Side-chain replacements in an antibody Fv against a DUF4258 domain-containing protein

The target was a DUF4258 domain-containing protein from a Planctomycetota bacterium.

Target sequence: MNDVRVDYHWDSRPGGNIDHIRDHGLTTTMWETLYLHRHSEWTDKDDATVSVAESRLHGRLYRIVYEVDDGITPIAIIPITGFPITGFPIPRRALRRTP

Starting Fv, numbered sequentially along each chain: VH: QVQLQESGPGLVAPSQSLSITCTVSGFSLTEDLVNWVRQPPGKGLEWLGMINTDGSPSYNSALKSRLSISKDNSKSQVFLKMNSLHTDDTARYYCAREGATGMDYWGQGTTVTVSS VL: DIVLTQSPASLSASVGETVTITCRASGNIYGQLAWYQQKQGKSPQLLVYYASNLADGVPSRFSGSGSGTQYSLKINSLQPDDFGSYYCQHSLARRTFGGGTKLEIK

Backbone model:
């Protein structure tokens, strides 16, 4: 069930989490899409307050890293970073479906 | 076949500006990142900055005031400019593609010597 | 900014030995660490990405490991072609290289 509303806490200051994901070619919209469509999720090995998930966008597999504050409503998602991990970018010859 | 090639001035006087062009082929600048990395003689690698797929740059914080990175997607070229050169900016300058697996393709690098 | 501390700075080993190079980050980088090899006079080559994944064409005698702030590159059964310099690099925010490890094979 993926209809739970969340608030994403983005920090646009220099060195904030928007900069972190931008350094991997991600916009905030792309990151939020990855979160909503995540197919796996686990706790970071070195920090139990940190969640890690994997998700696909446009044929590329990504890993996203975030904190969850479920003590408030709506639940807050605090993105830390996101980056491609493995994947097969959609081949240019196969990308004839988009205008 | 992914390829990157740097073209720069060779010798530049102190206080002048450096301009290097990275010409790429085998991938699109709208799909992958390009990084700039330099290496002074006998020393380690130093990241200078990168250009994102959307054209926004990111810079080494210590060098940010002297750097400008841009690109021309239609020409498959990435540009590095560094102002106010010192002799310790003498280095080999590389461009490198970054895809899903890190900086997986590098140019041969071009040597820039800053000397009077 | 995250600082990477690489050790040792230089290392000598014989063909057939196993060596380990370490990279310590000043804060959690969530596995966003790569390893590069640079042979003298050549461009760097990617060996390992995201801590433990081998890049295409890299021999299986290379392996990466680690998480959080502690990462390692292990080279089993050293070959003469393995000498050169090794660099770690994080990509949490911006990019930073470690100081390098020069591997000399005897």
């Amino acid at each position: 069930m993926n209809d739970v509303r969340v608030d994403y806490h983005w920090d646009s200051r220099p060195g904030g989490n928007i900069d972190h994901i931008r350094d991997h070619g991600l916009t905030t919209t792309m990151w939020e899409t990855l979160y909503l469509h995540r197919h796996s999720e686990w706790t970071d090995k070195d920090d139990a307050t940190v969640s890690v998930a994997e998700s696909r966008l446009h044929g590329r597999l990504y890993r996203i890293v975030y904190e969850v504050d479920d003590g408030i409503t709506p639940i807050a998602i605090i993105p830390i970073t996101g980056f491609p991990i493995t994947g097969f970018p959609i081949p240019r010859r196969a990308l004839r479906r988009t205008p | 076949q992914v390829q990157l090639q740097e073209s720069g001035p060779g010798l530049v006087a102190p206080s002048q500006s450096l301009s290097i062009t990275c010409t790429v082929s085998g991938f699109s600048l709208t799909e992958d990142l390009v990084n700039w990395v330099r290496q002074p003689p006998g020393k380690g690698l130093e990241w200078l900055g990168m250009i994102n797929t959307d054209g926004s740059p990111s810079y080494n914080s210590a060098l940010k005031s002297r750097l400008s990175i841009s690109k021309d997607n239609s020409k498959s070229q990435v540009f590095l400019k560094m102002n106010s050169l010192h002799t310790d900016d003498t280095a080999r300058y590389y461009c490198a593609r970054e895809g899903a697996t890190g900086m997986d393709y590098w140019g041969q690098g071009t040597t820039v010597t800053v000397s009077s | 900014d995250i600082v990477l501390t690489q050790s040792p700075a230089s290392l000598s080993a014989s063909v057939g030995e196993t060596v380990t190079i370490t990279c310590r980050a000043s804060g959690n980088i969530y596995g966003q660490l790569a390893w590069y090899q640079q042979k003298q006079g050549k461009s760097p080559q990617l060996l390992v990405y995201y801590a433990s994944n081998l890049a295409d064409g890299v021999p299986s005698r290379f392996s990466g490991s680690g998480s959080g702030t502690q990462y390692s590159l292990k080279i089993n059964s050293l070959q003469p072609d393995d000498f050169g310099s090794y660099y770690c690099q994080h990509s949490l925010a911006r990019r930073t290289f470690g100081g390098g490890t020069k591997l000399e094979i005897k």

All structures and binding effects here were predicted rather than measured, and they could be mistaken.

The first candidate was VL L92F, and its predicted binding outlook was positive. In CDR-L3, VL Leu92 had packed against target Thr81. The phenylalanine kept that contact and also reached target His20 and Ile80, while neighbouring VL Ala93 gave up its packing on His20. The broader ring probably covered this partly nonpolar patch more fully than leucine could. This candidate became the parent.

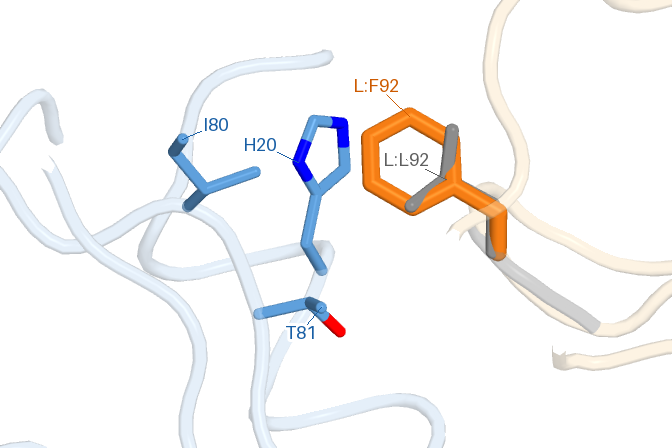
VL L92F beside target His20, Ile80 and Thr81, with the old side chain gray, the new one orange and target residues blue. The close-ups each come from a single predicted structure, whose polar contacts are dashed; the discussion ignores those that don't recur across predictions.

When VH L33I/T101P and VL A93S were introduced, the modelled complex was tighter. In CDR-H1, VH Leu33 had only grazed target Asp23, whereas the isoleucine packed against target His24. VH Thr101 in CDR-H3 had brushed target Thr86, and the proline made no lasting contact. VL Ser93, like the alanine, lay at the edge of target His20 and Asp23. VH Asp32 also regained a salt bridge with target Arg60. Better packing and charge pairing may have helped, but no replacement could be credited alone. All three were carried forward.

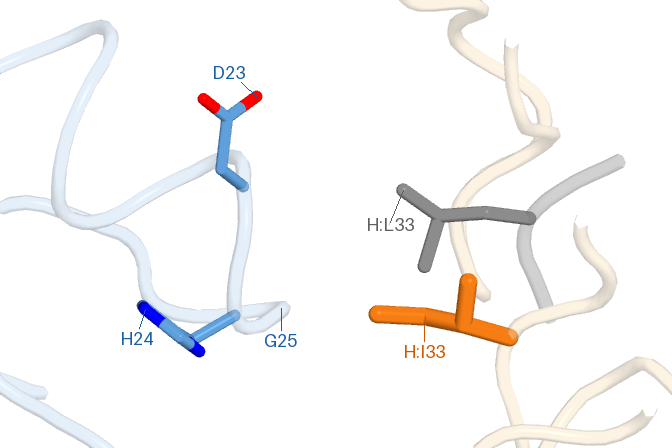
VH L33I with target Asp23, His24 and Gly25.

Carrying VH D54G/A100R and VL R95Y, the predicted complex appeared far less stable than the parent. VH position 54 had no steady contact before or after. In CDR-H3, VH Ala100 had packed on target Pro84, but the arginine lay against target Gly87 instead. VL Tyr95 only skimmed target His24 and lacked the arginine's hydrogen bond to the target Asp23 backbone. The backbone of VL Arg94 lost its bond to Asp23 as well. That loosened polar attachment, or the bulky charge at VH position 100, could explain the decline. The parent was kept.

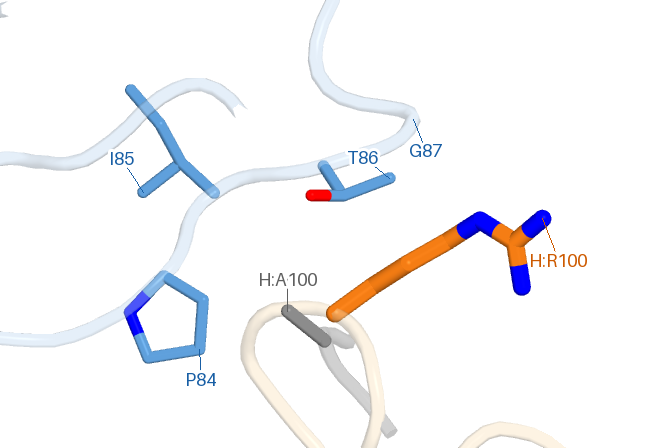
VH A100R with target Pro84, Ile85, Thr86 and Gly87.

For VH T53Q, the computed binding outlook was favorable. The CDR-H2 threonine had lightly touched target Gly25, and the longer glutamine also came within reach of target His24 and Arg60, though only marginally. Nearby, VH Ser56 began packing on target Arg22. The loop may have settled closer, but such light contacts did not fully explain the gain. The replacement joined the parent.

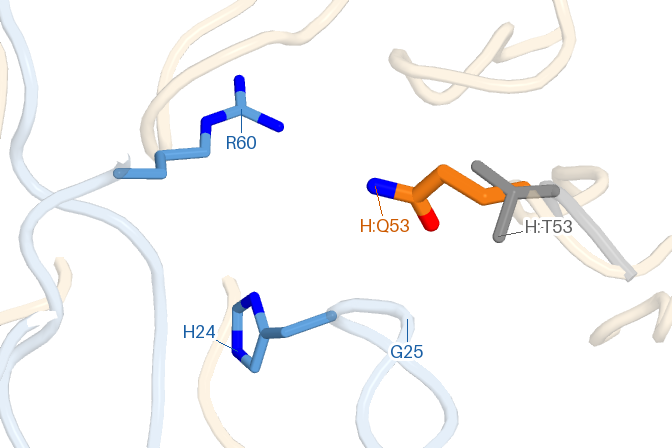
VH T53Q with target His24, Gly25 and Arg60.

With VH E31D/S56D and VL Q32L introduced, the complex was predicted to be tighter. VH Asp31 preserved the backbone hydrogen bond to target Arg60, and VH Asp56 still packed on target Arg22, now placing a negative charge near it. In CDR-L1, VL Gln32 had hydrogen-bonded to target His24 and packed on target Phe83. Leucine gave up the bond but packed on both Thr81 and Phe83. VH Pro101 gained contact with target His24, while VL Tyr30 left target Val65 and VL Gly68 lost its backbone bond to target Asp46. Added nonpolar packing may have outweighed these losses, although the replacements were not separated. This candidate became the parent.

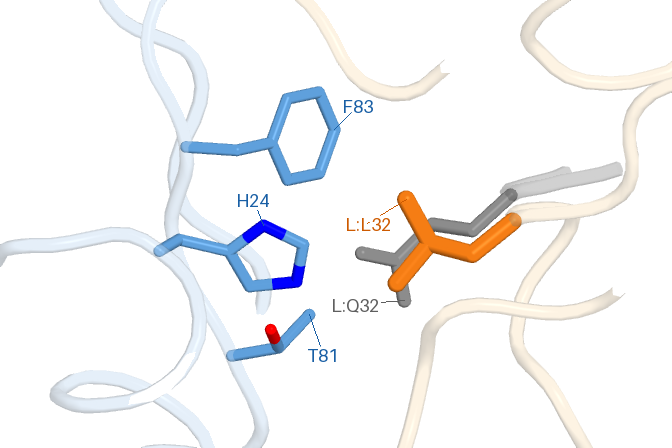
VL Q32L with target His24, Thr81 and Phe83.

Carrying VL D56S, the modelled complex appeared about as stable as the parent. The CDR-L2 aspartate had rested against target Pro89, and the serine made no steady contact, suggesting that this packing contributed little. The parent stood.

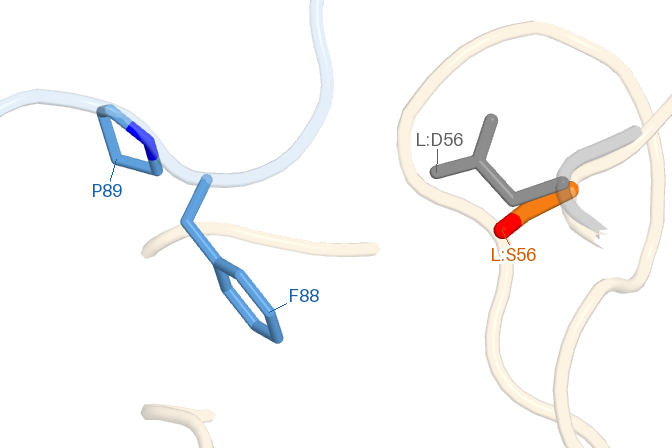
VL D56S with target Phe88 and Pro89.

The predicted outlook for VH D54E/R97Q and VL D56A was neutral. VH Asp54 had grazed target Gly25 and Thr27, and the glutamate grazed only Gly25. VH position 97 held no steady contact with either side chain. VL Ala56 lost the packing on target Pro89 and just brushed target Arg97. These positions seemed peripheral, and none of the replacements was kept.

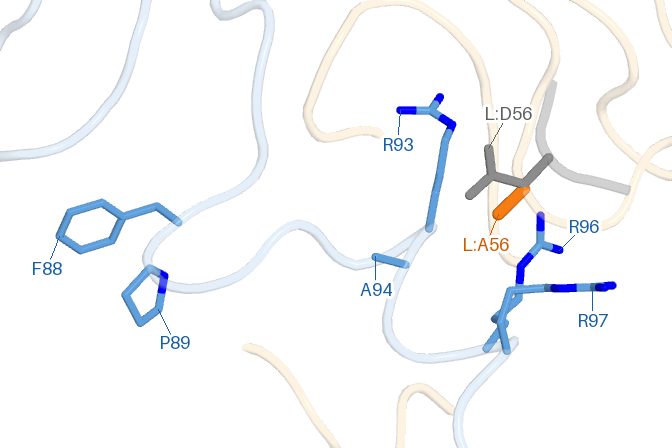
VL D56A with target Phe88, Pro89, Arg93, Ala94, Arg96 and Arg97.

When VH G99S was introduced, the computed complex was about as tight as before. The CDR-H3 glycine had lightly touched target Arg60, Pro84 and Thr86. Serine hydrogen-bonded to Arg60 through both backbone and side chain, but the pose shifted and VL Leu32 came off target Thr81. The new bonds may have been offset by the lost packing, and the parent was retained.

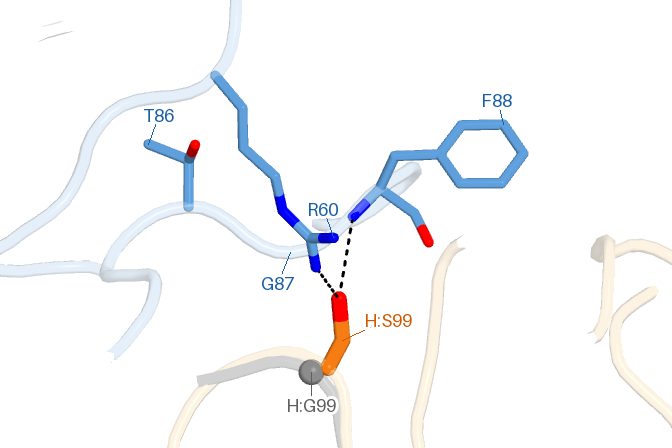
VH G99S with target Arg60, Thr86, Gly87 and Phe88.

Carrying VH D31W and VL Y30V/Y49W, the predicted complex looked roughly as stable as the parent. VH Trp31 kept the bond to target Arg60, plausibly because it came from the backbone. VL Val30 packed on target Ile80 as the tyrosine had. At VL framework position 49, tryptophan packed on target Ile85 where tyrosine had met Phe88. VL Leu32 gained target His24, and VL Phe92 lost target Thr81. Packing seemed redistributed rather than improved, and the parent was unchanged.

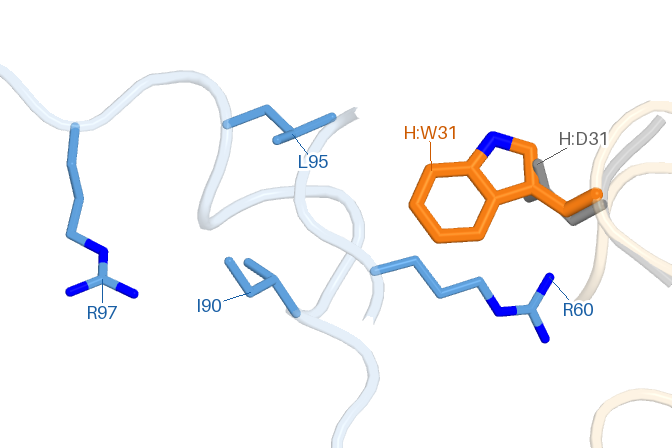
VH D31W with target Arg60, Ile90, Leu95 and Arg97.

The computed binding outlook for VH N52H and VL Y30H/R95H was negative. VH His52 kept the asparagine's bond to the target Arg22 backbone, added a bond and packing to that residue, and left target Gly25. VH Asp54 and Asp56 formed salt bridges with Arg22, though Asp56 stopped packing on it. VL His30 still met target Ile80, and VL Leu32 gained target His24. However, VL His95 lost the bond to the target Asp23 backbone, and VH Ser58 lost its own bond to Asp23. As in the candidate containing VL R95Y, a weakened hold on Asp23 accompanied a poorer prediction, suggesting it mattered more than the new salt bridges. The parent stayed.

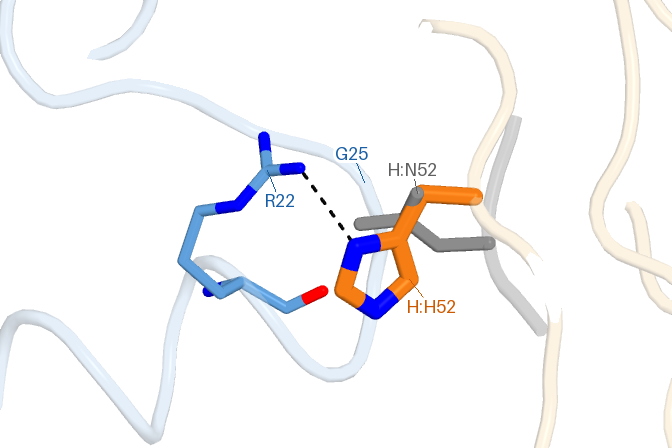
VH N52H with target Arg22 and Gly25.

When VH D56W/A100R and VL S91P were introduced, predicted binding was far weaker. No reliable pose emerged, so new contacts could not be read. In the parent, VH Asp56 packed on target Arg22, VH Ala100 nestled against target Ile85, Thr86 and Phe88, and the VL Ser91 backbone bonded to target His24. Large side chains might have crowded the VH sites, and proline might have distorted CDR-L3. VH A100R had now appeared in two much poorer candidates, but never alone. These replacements were dropped.

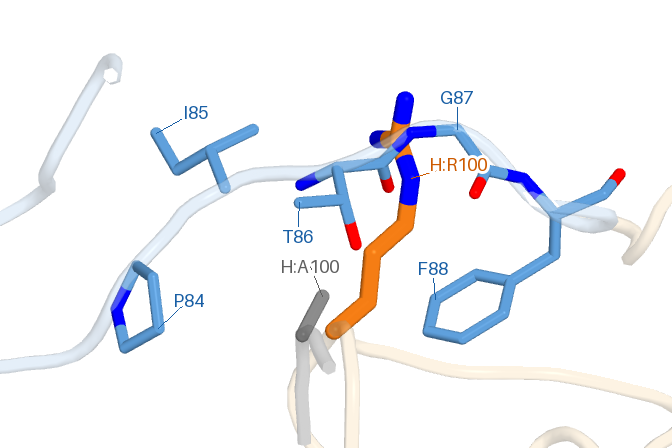
VH A100R, laid onto the parent's pose, with target Pro84, Ile85, Thr86, Gly87 and Phe88.

Carrying VH I33N/P101I and VL F92Y, the modelled complex appeared much less stable than the parent, and its pose was too uncertain to interpret. VH Ile33 had packed on target His24, VH Pro101 on His24 and Phe83, and VL Phe92 on target His20, Ile80 and Thr81. Adding polar groups and removing the proline's constraint may together have disrupted this packing. The parent was kept.

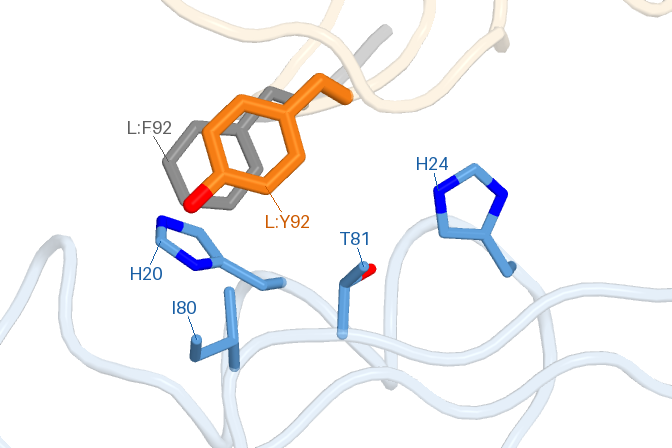
VL F92Y with target His20, His24, Ile80 and Thr81.

VL Y30F had a neutral predicted outlook. Phenylalanine packed on target Ile80 just as tyrosine had, so the hydroxyl seemed dispensable. Valine and histidine had also maintained this contact. The replacement was not adopted.

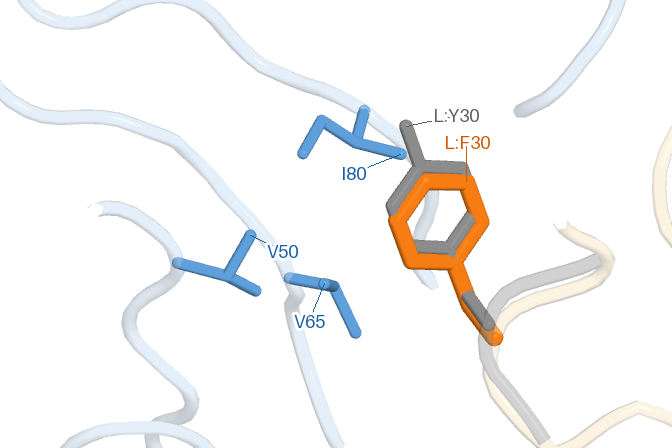
VL Y30F with target Val50, Val65 and Ile80.

When VL D56N was introduced, computed binding was essentially no different. Like serine and alanine, asparagine lost the packing on target Pro89 without evident cost. The parent stood.

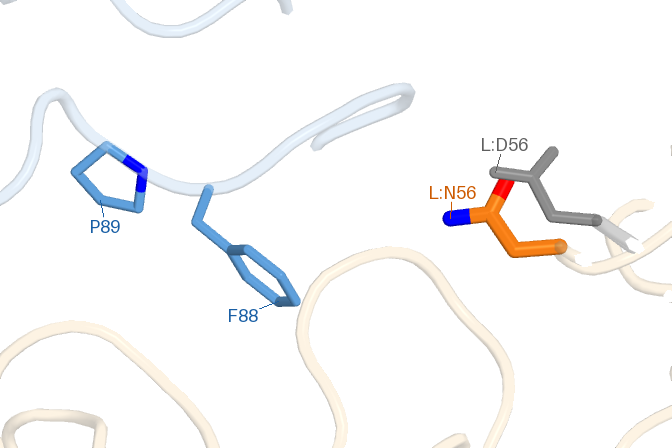
VL D56N with target Phe88 and Pro89.

Carrying VL S91R, the predicted complex appeared less stable than the parent. The arginine kept the serine's backbone bond to target His24 and added packing there, and VH Ala100 gained target Pro84. Yet VH Pro101 lost target His24 and Phe83, and VL Leu32 lost target Thr81. The long side chain probably displaced better-fitting neighbours, and it was not kept.

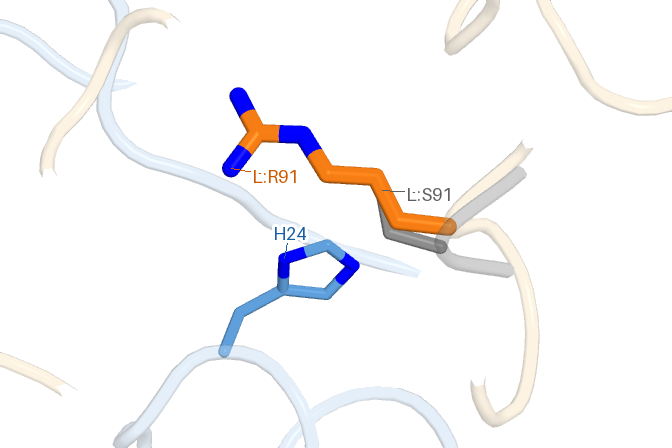
VL S91R with target His24.

The best design overall was therefore the parent carrying VH E31D/L33I/T53Q/S56D/T101P and VL Q32L/L92F/A93S. It was predicted to bind far better than the starting Fv, with a confidently modelled interface.

Final sequence: VH: QVQLQESGPGLVAPSQSLSITCTVSGFSLTDDIVNWVRQPPGKGLEWLGMINQDGDPSYNSALKSRLSISKDNSKSQVFLKMNSLHTDDTARYYCAREGAPGMDYWGQGTTVTVSS VL: DIVLTQSPASLSASVGETVTITCRASGNIYGLLAWYQQKQGKSPQLLVYYASNLADGVPSRFSGSGSGTQYSLKINSLQPDDFGSYYCQHSFSRRTFGGGTKLEIK

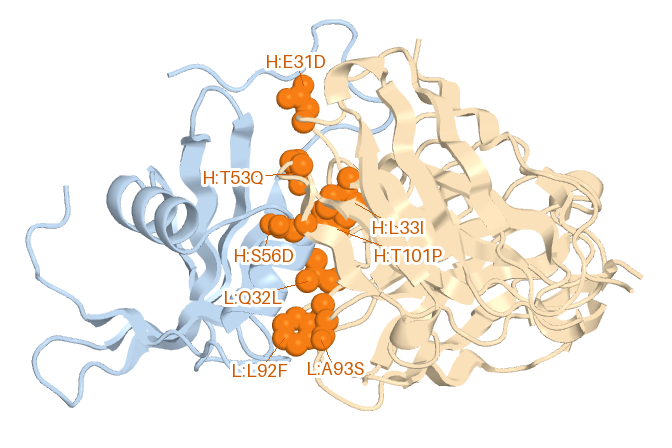
The whole final complex, with the target pale blue, the binder pale orange and side chains that differ from the start as orange spheres.

The predictions favored nonpolar packing around target His20, His24, Ile80, Thr81 and Phe83. Phenylalanine at VL position 92 had the clearest support, while VL Leu32, VH Ile33 and VH Pro101 arrived in combined replacements. They also favored keeping the hydrogen bonds to target Asp23 from VH Ser58, VL Arg95 and the VL Arg94 backbone, along with acidic VH Asp32 opposite target Arg60. VH Gln53 was preferred to threonine, for less certain reasons.

Small residues appeared best at VL position 91, beside target His24, and more tentatively at VH position 100, against target Ile85, Thr86 and Phe88. VL positions 30 and 56 tolerated changes without predicted gain. The predictions argued against arginine at the two small sites, and against buying new hydrogen bonds or salt bridges at the expense of the central packing or the hold on target Asp23.